The target was a DUF6409 family protein from Streptomyces.

Target sequence: MAIAVIPHPPNVLAAGTVVRCWHWVDGRNLGVRKAIVLGSYSVYDPAACYWMWFYTLGPASRDEHTVCHSFPREITTVGTVEDMSERMLAKIVAGLADFPEASAVRDRAAALADHLRKARLARRR

Starting antibody Fv, numbered sequentially along each chain: VH: QVQLVQSGAEVKKPGASVKVSCKASGYTFSGYPIHWVRQAPGQRPEWMGWITLPLGSTKYSQKFQDRVNLTRDTSASTVFMELINLRFEDTAIYYCIRLSGNAPWGQGTLVTVSS VL: EIVLTQSPLSLPVTLGQPASISCRSSQDVTYLGLVKMLNWFQQRPGQSPRRLIYKASNRASGVPDRFSGSGSGTDFTLRISRVEAEDIGVYYCMQNLDNTLTFGQGTRLEIK

All structures and outcomes described here were predicted by a model, and none was tested experimentally.

The first variant changed heavy-chain serine 30 to phenylalanine and was predicted to diminish binding. In CDR-H1, the serine had only grazed target Glu64 and Thr66. The mutant could not be placed reliably, so a poor fit for the ring beside these polar residues was only a possibility.

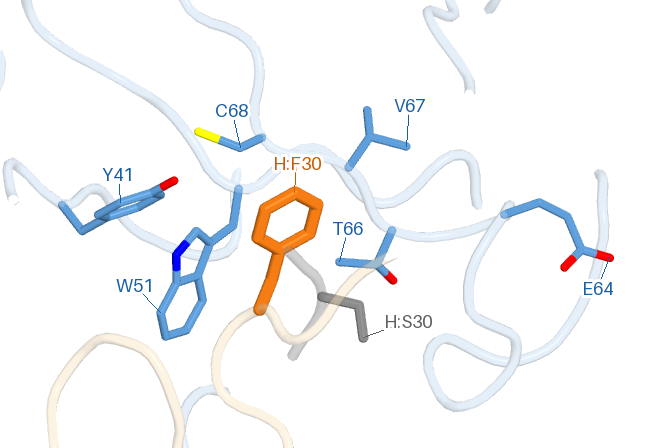
Heavy-chain serine 30 to phenylalanine is shown with target Glu64 and Thr66, with the old side chain gray, the new one orange and target residues blue. Dashes in these pictures mark polar contacts in a single prediction; only those that persist from model to model count as bonds in the text.

Mutating heavy-chain leucine 55 to valine made binding less likely, by the model. This CDR-H2 leucine had rested against target Tyr41 and Glu101. Valine is also hydrophobic but shorter, and may have lacked the reach, although no dependable structure emerged to show this.

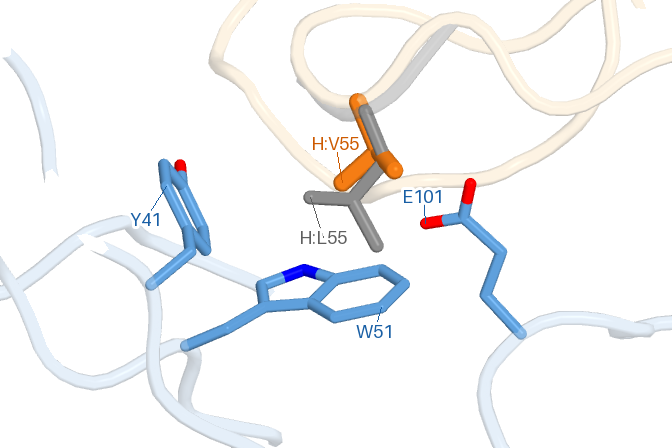
Heavy-chain leucine 55 to valine is shown with target Tyr41, Trp51 and Glu101.

Light-chain leucine 34 to tyrosine was predicted to boost binding, and this variant became the incumbent, the best design so far. Both side chains lay against target Ala90 and Val93 from CDR-L1. The partners were unchanged, but a broad ring plausibly covered these small, nonpolar helix residues more fully.

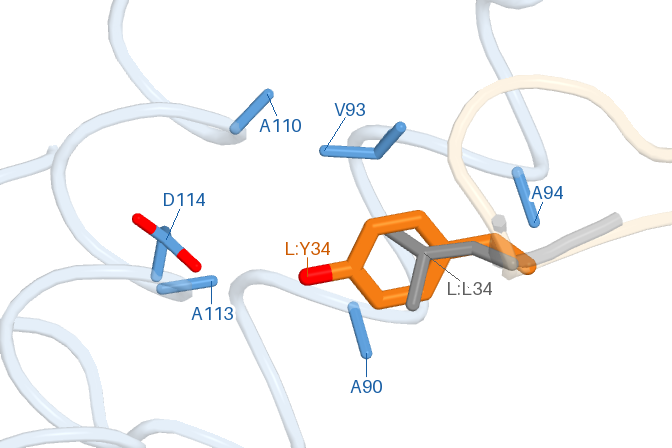
Light-chain leucine 34 to tyrosine is shown with target Ala90, Val93 and Ala113.

Heavy-chain phenylalanine 29 to serine, together with heavy-chain tyrosine 32 to arginine, was predicted to be roughly neutral, so the incumbent stayed. Position 29 gave up contact with target Tyr41 and merely brushed Trp51. Like the tyrosine, Arg32 touched target Phe99, and it added salt bridges to Asp63 and Asp98. However, heavy-chain Arg98 and light-chain Lys55 lost their bridges to those same aspartates, suggesting that charge pairs had simply been exchanged.

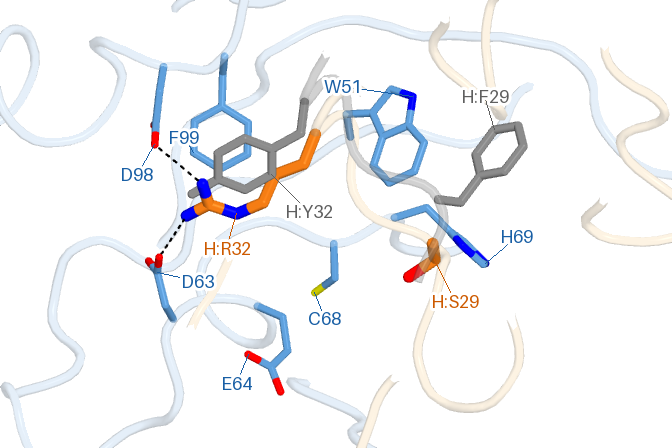
Heavy-chain phenylalanine 29 to serine and tyrosine 32 to arginine are shown with target Trp51, Asp63, Asp98 and Phe99.

A variant combining heavy-chain leucine 55 to valine with light-chain asparagine 99 to arginine was predicted to be deleterious. Val55 still touched target Glu101 but lost the backbone hydrogen bond to it. In CDR-L3, Arg99 kept contact with target Pro100, touched Asp98 and hydrogen-bonded to the Ala97 backbone, but brought positive charge close to Arg106. Salt bridges to target Asp63 and Asp98 also disappeared. Repulsion may have contributed, though the valine had already been unfavorable alone.

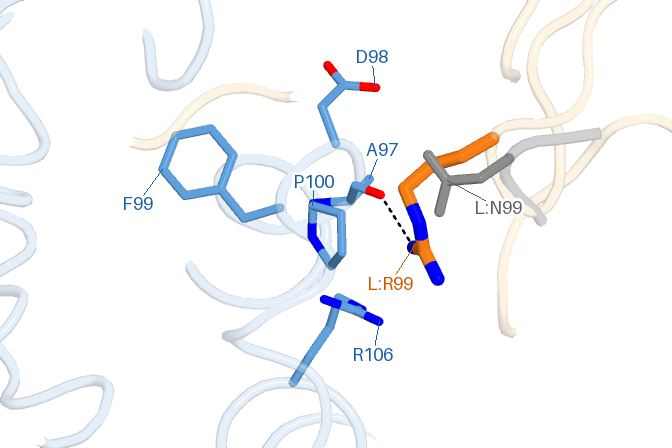
Light-chain asparagine 99 to arginine is shown with target Ala97, Asp98, Pro100 and Arg106.

Pairing heavy-chain phenylalanine 29 to serine with heavy-chain glycine 101 to lysine was predicted to be beneficial, and both mutations were carried forward. Ser29 left target Tyr41 and sat loosely beside Val67, Cys68 and His69. In CDR-H3, the glycine had scarcely reached target Ser61, whereas Lys101 lay against Asp63 and made a backbone hydrogen bond to it. Heavy-chain Tyr32 also gained a hydrogen bond to Asp63, while heavy-chain Arg98 lost its salt bridge there. Lysine suits an acidic neighborhood, but neither mutation was tried alone, so the credit could not be divided.

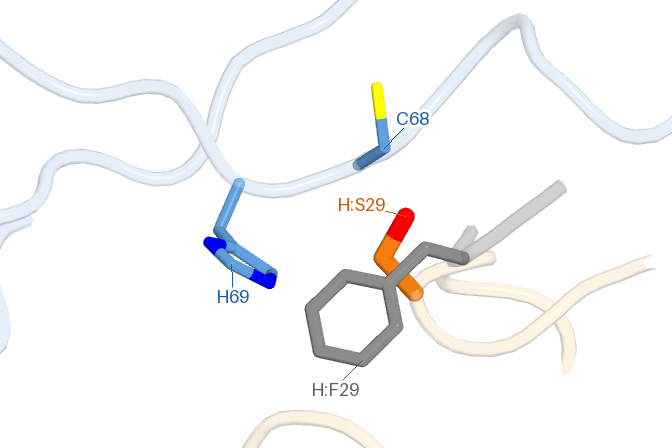
Heavy-chain phenylalanine 29 to serine is shown with target Cys68 and His69, with the old binder overlaid on the new pose.

Heavy-chain tyrosine 32 to proline was predicted to diminish binding sharply. The tyrosine had hydrogen-bonded to target Asp63 and nestled against Asp63, Asp98 and Phe99. The mutant gave no trustworthy complex, but proline lacks both the aromatic ring and the hydroxyl, and could also have distorted CDR-H1.

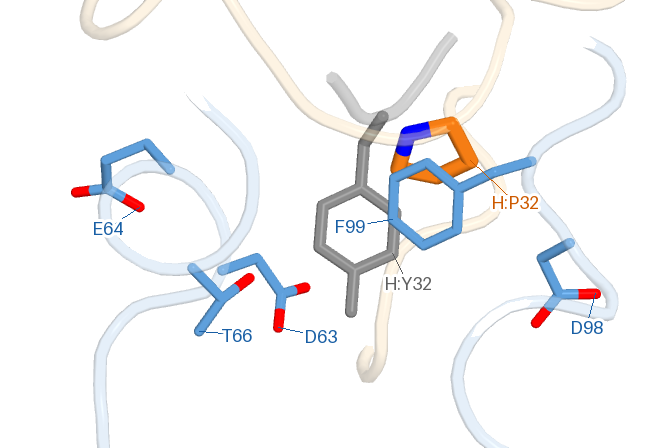
Heavy-chain tyrosine 32 to proline is shown with target Asp63, Asp98 and Phe99.

With heavy-chain threonine 28 to isoleucine and light-chain tyrosine 34 to alanine, the antibody was less likely to bind, by the model. Thr28 had made no consistent contact, and Ile28 only skimmed target Glu64. Ala34 lost the tyrosine's hold on target Ala90, Val93 and, in the incumbent, Ala113. Hydrogen bonds from heavy-chain Tyr32 and Ser100 to target Asp63 and Glu64 also vanished. The missing ring was a likely cause, though not an isolated one.

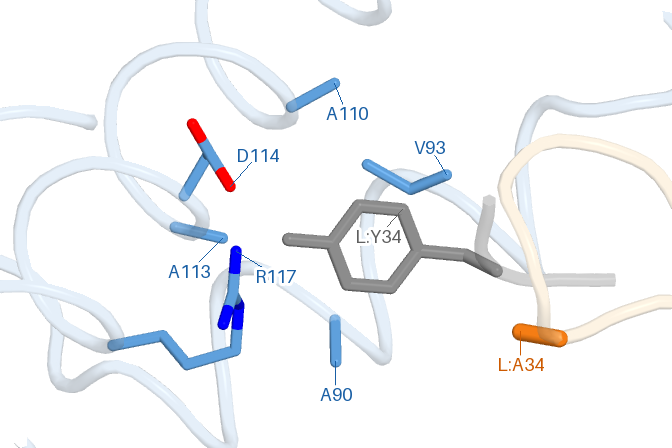
Light-chain tyrosine 34 to alanine is shown with target Ala90, Val93 and Ala113.

Light-chain tyrosine 34 to threonine, on its own, was predicted to be deleterious. Threonine retained target Val93 but no longer reached Ala90 or Ala113. Taken with leucine and alanine, this suggested that the position needed a large side chain to span the helical surface.

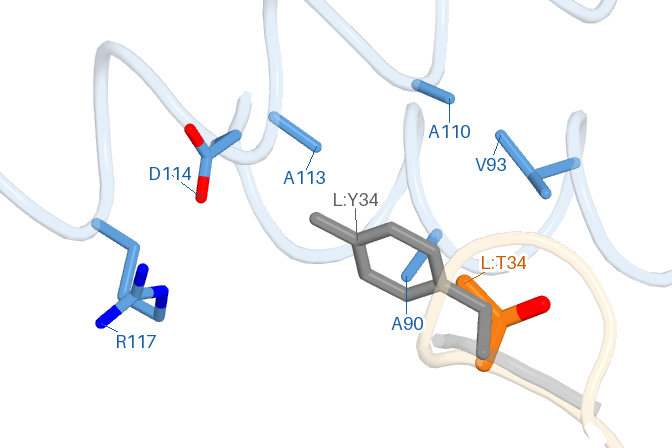
Light-chain tyrosine 34 to threonine is shown with target Ala90, Val93 and Ala113.

Changing heavy-chain glycine 31 to phenylalanine was predicted to boost binding, giving a new incumbent. Glycine had offered only a backbone hydrogen bond to target Val67. In its place, the ring settled among target Trp51, Val67, Cys68, His69 and Phe99. Covering this largely hydrophobic, aromatic patch probably outweighed the lost bond.

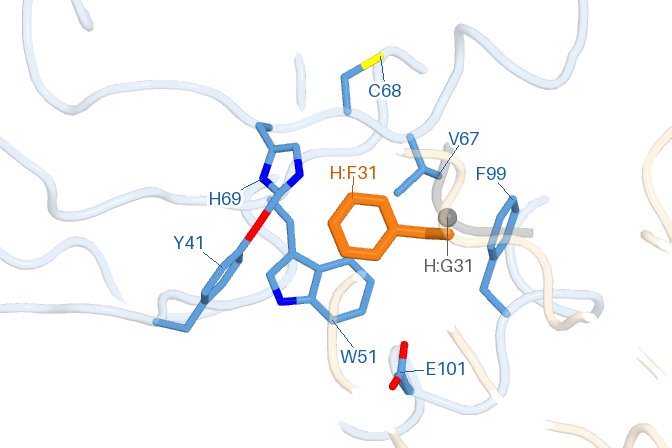
Heavy-chain glycine 31 to phenylalanine is shown with target Trp51, Val67, Cys68, His69 and Phe99.

Heavy-chain glycine 56 to arginine made binding far less likely, by the model. Either residue made only glancing contact with target Glu101, so the added charge found no salt bridge. Elsewhere, heavy-chain Phe31 slipped from target Val67 and Cys68 toward Thr66, and heavy-chain Tyr27 left Glu64, while CDR-L1 gained contact with Ala110. The local contacts did not explain so large a drop; CDR-H2 may have needed glycine's backbone flexibility.

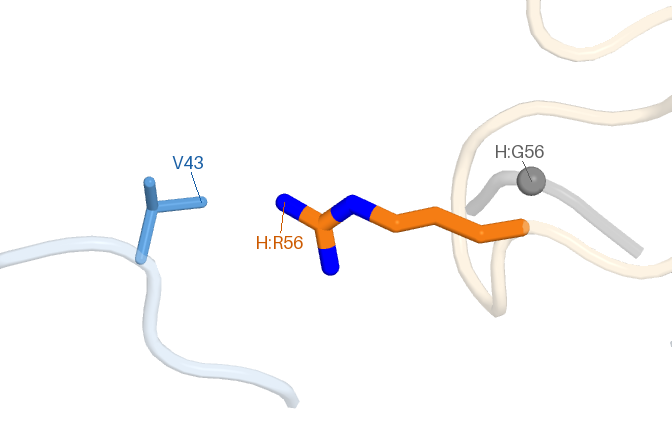
Heavy-chain glycine 56 to arginine is shown with target Val43.

The model predicted that heavy-chain serine 30 to glutamine would diminish binding. The serine's faint contact with target Glu64 disappeared, and glutamine found no lasting partner. Nearby, heavy-chain Tyr27, Phe31 and Tyr32 lost contact with target Glu64, Cys68 and Asp63, respectively. As phenylalanine had also fared worse here, a small residue seemed to suit the loop.

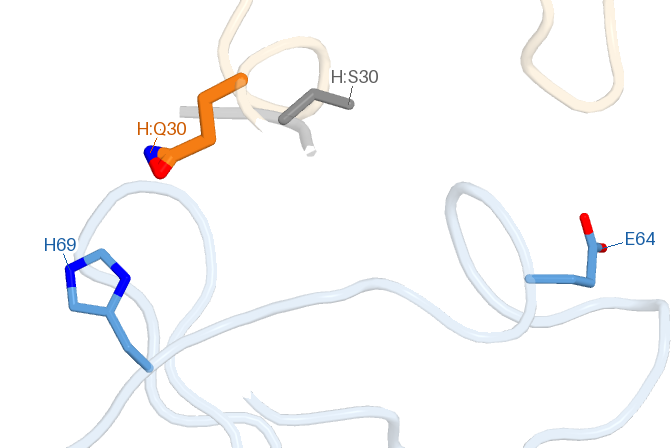
Heavy-chain serine 30 to glutamine is shown with target Glu64 and His69.

Heavy-chain leucine 55 to aspartate plus light-chain methionine 37 to lysine was predicted to be strongly deleterious. The leucine had leaned on target Tyr41, Trp51 and Glu101, and the methionine on Ala97. No reliable arrangement was found for the variant. Both mutations put charge where nonpolar side chains had served, and the aspartate might also have repelled Glu101, but their effects could not be separated.

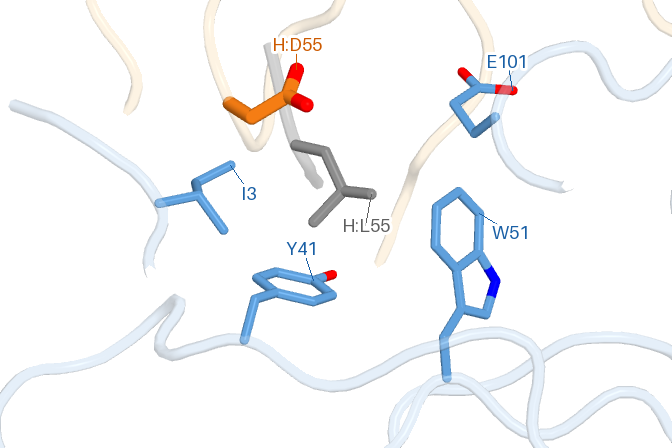
Heavy-chain leucine 55 to aspartate is shown with target Tyr41, Trp51 and Glu101.

Combining heavy-chain serine 29 to aspartate with heavy-chain phenylalanine 31 to methionine was predicted to diminish binding. Where serine had only brushed target His69, Asp29 hydrogen-bonded to it and also touched Trp51. Met31 kept target Trp51 and Val67 but traded Cys68, His69 and Phe99 for Leu38 and Glu101. Heavy-chain Tyr32 and Lys101 also lost contacts with target Asp63. A flexible chain may have anchored the loop less well than a ring, though the aspartate could have shared the blame.

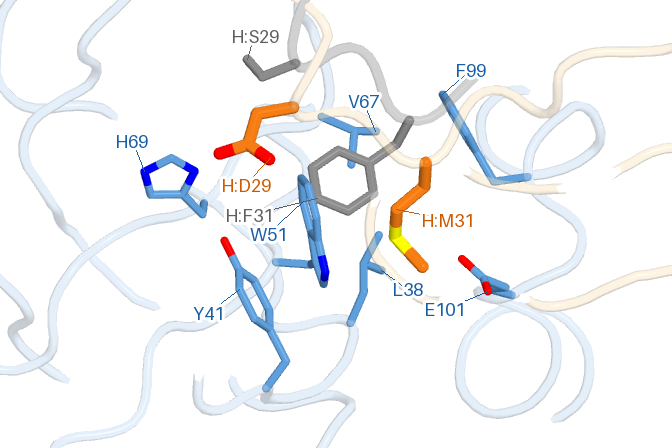
Heavy-chain serine 29 to aspartate and phenylalanine 31 to methionine are shown with target Trp51, Val67, His69 and Phe99.

A variant with heavy-chain threonine 52 to glutamate and light-chain methionine 37 to asparagine was much less likely to bind, by the model. Thr52 had hydrogen-bonded to target Glu101, and Met37 had covered Ala97. The model could not settle on a complex. Glutamate would have set one negative charge beside another, and asparagine was a short, polar substitute for methionine, so either could have been responsible.

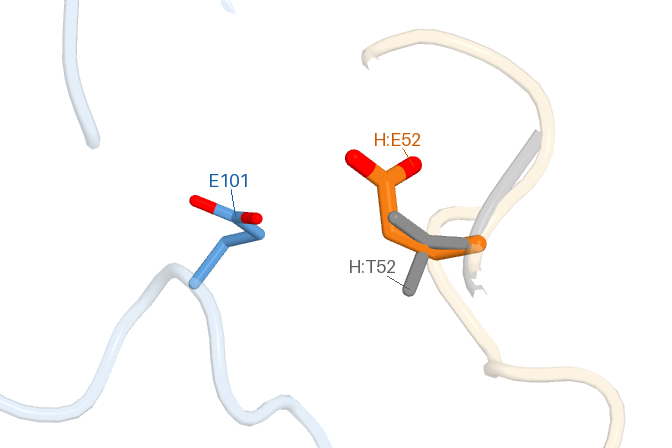
Heavy-chain threonine 52 to glutamate is shown with target Glu101.

The best design overall carried heavy-chain phenylalanine 29 to serine, glycine 31 to phenylalanine and glycine 101 to lysine, with light-chain leucine 34 to tyrosine. It was predicted to be far more likely to bind than the starting antibody, with moderate confidence in the modelled interface.

Final sequence: VH: QVQLVQSGAEVKKPGASVKVSCKASGYTSSFYPIHWVRQAPGQRPEWMGWITLPLGSTKYSQKFQDRVNLTRDTSASTVFMELINLRFEDTAIYYCIRLSKNAPWGQGTLVTVSS VL: EIVLTQSPLSLPVTLGQPASISCRSSQDVTYLGYVKMLNWFQQRPGQSPRRLIYKASNRASGVPDRFSGSGSGTDFTLRISRVEAEDIGVYYCMQNLDNTLTFGQGTRLEIK

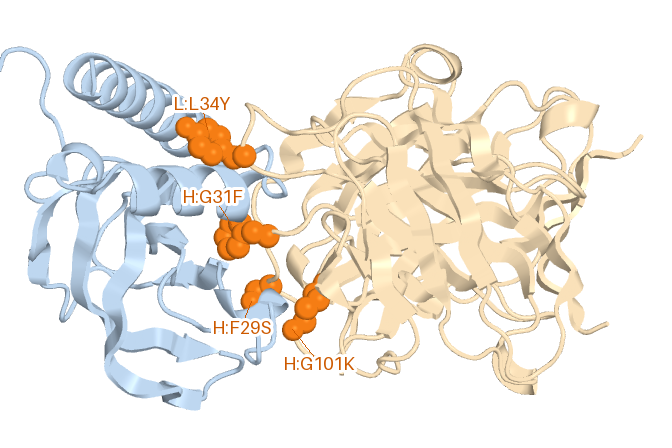
The whole final complex is shown with the target pale blue, the binder pale orange and the side chains that differ from the start as orange spheres.

For this target, the predictions favored aromatic rings on two largely nonpolar surfaces: heavy-chain Phe31 on the patch around target Trp51, Val67 and Phe99, and light-chain Tyr34 on the helix bearing Ala90 and Val93. Hydrophobic reach from heavy-chain Leu55 was also preferred, and light-chain Met37 remained over target Ala97. The acidic residues were met by polar partners: heavy-chain Tyr32 and Lys101 (introduced with Ser29) at target Asp63, heavy-chain Thr52 and Ser57 at Glu101, and light-chain Lys55 at Asp98.

The predictions argued against enlarging heavy-chain Ser30 or Gly56, putting proline at heavy-chain position 32, and shrinking heavy-chain Leu55 or light-chain Tyr34. On the weaker evidence of paired mutations, they also disfavored acids near target Glu101, positive charge near target Arg106, and polar replacements for light-chain Met37.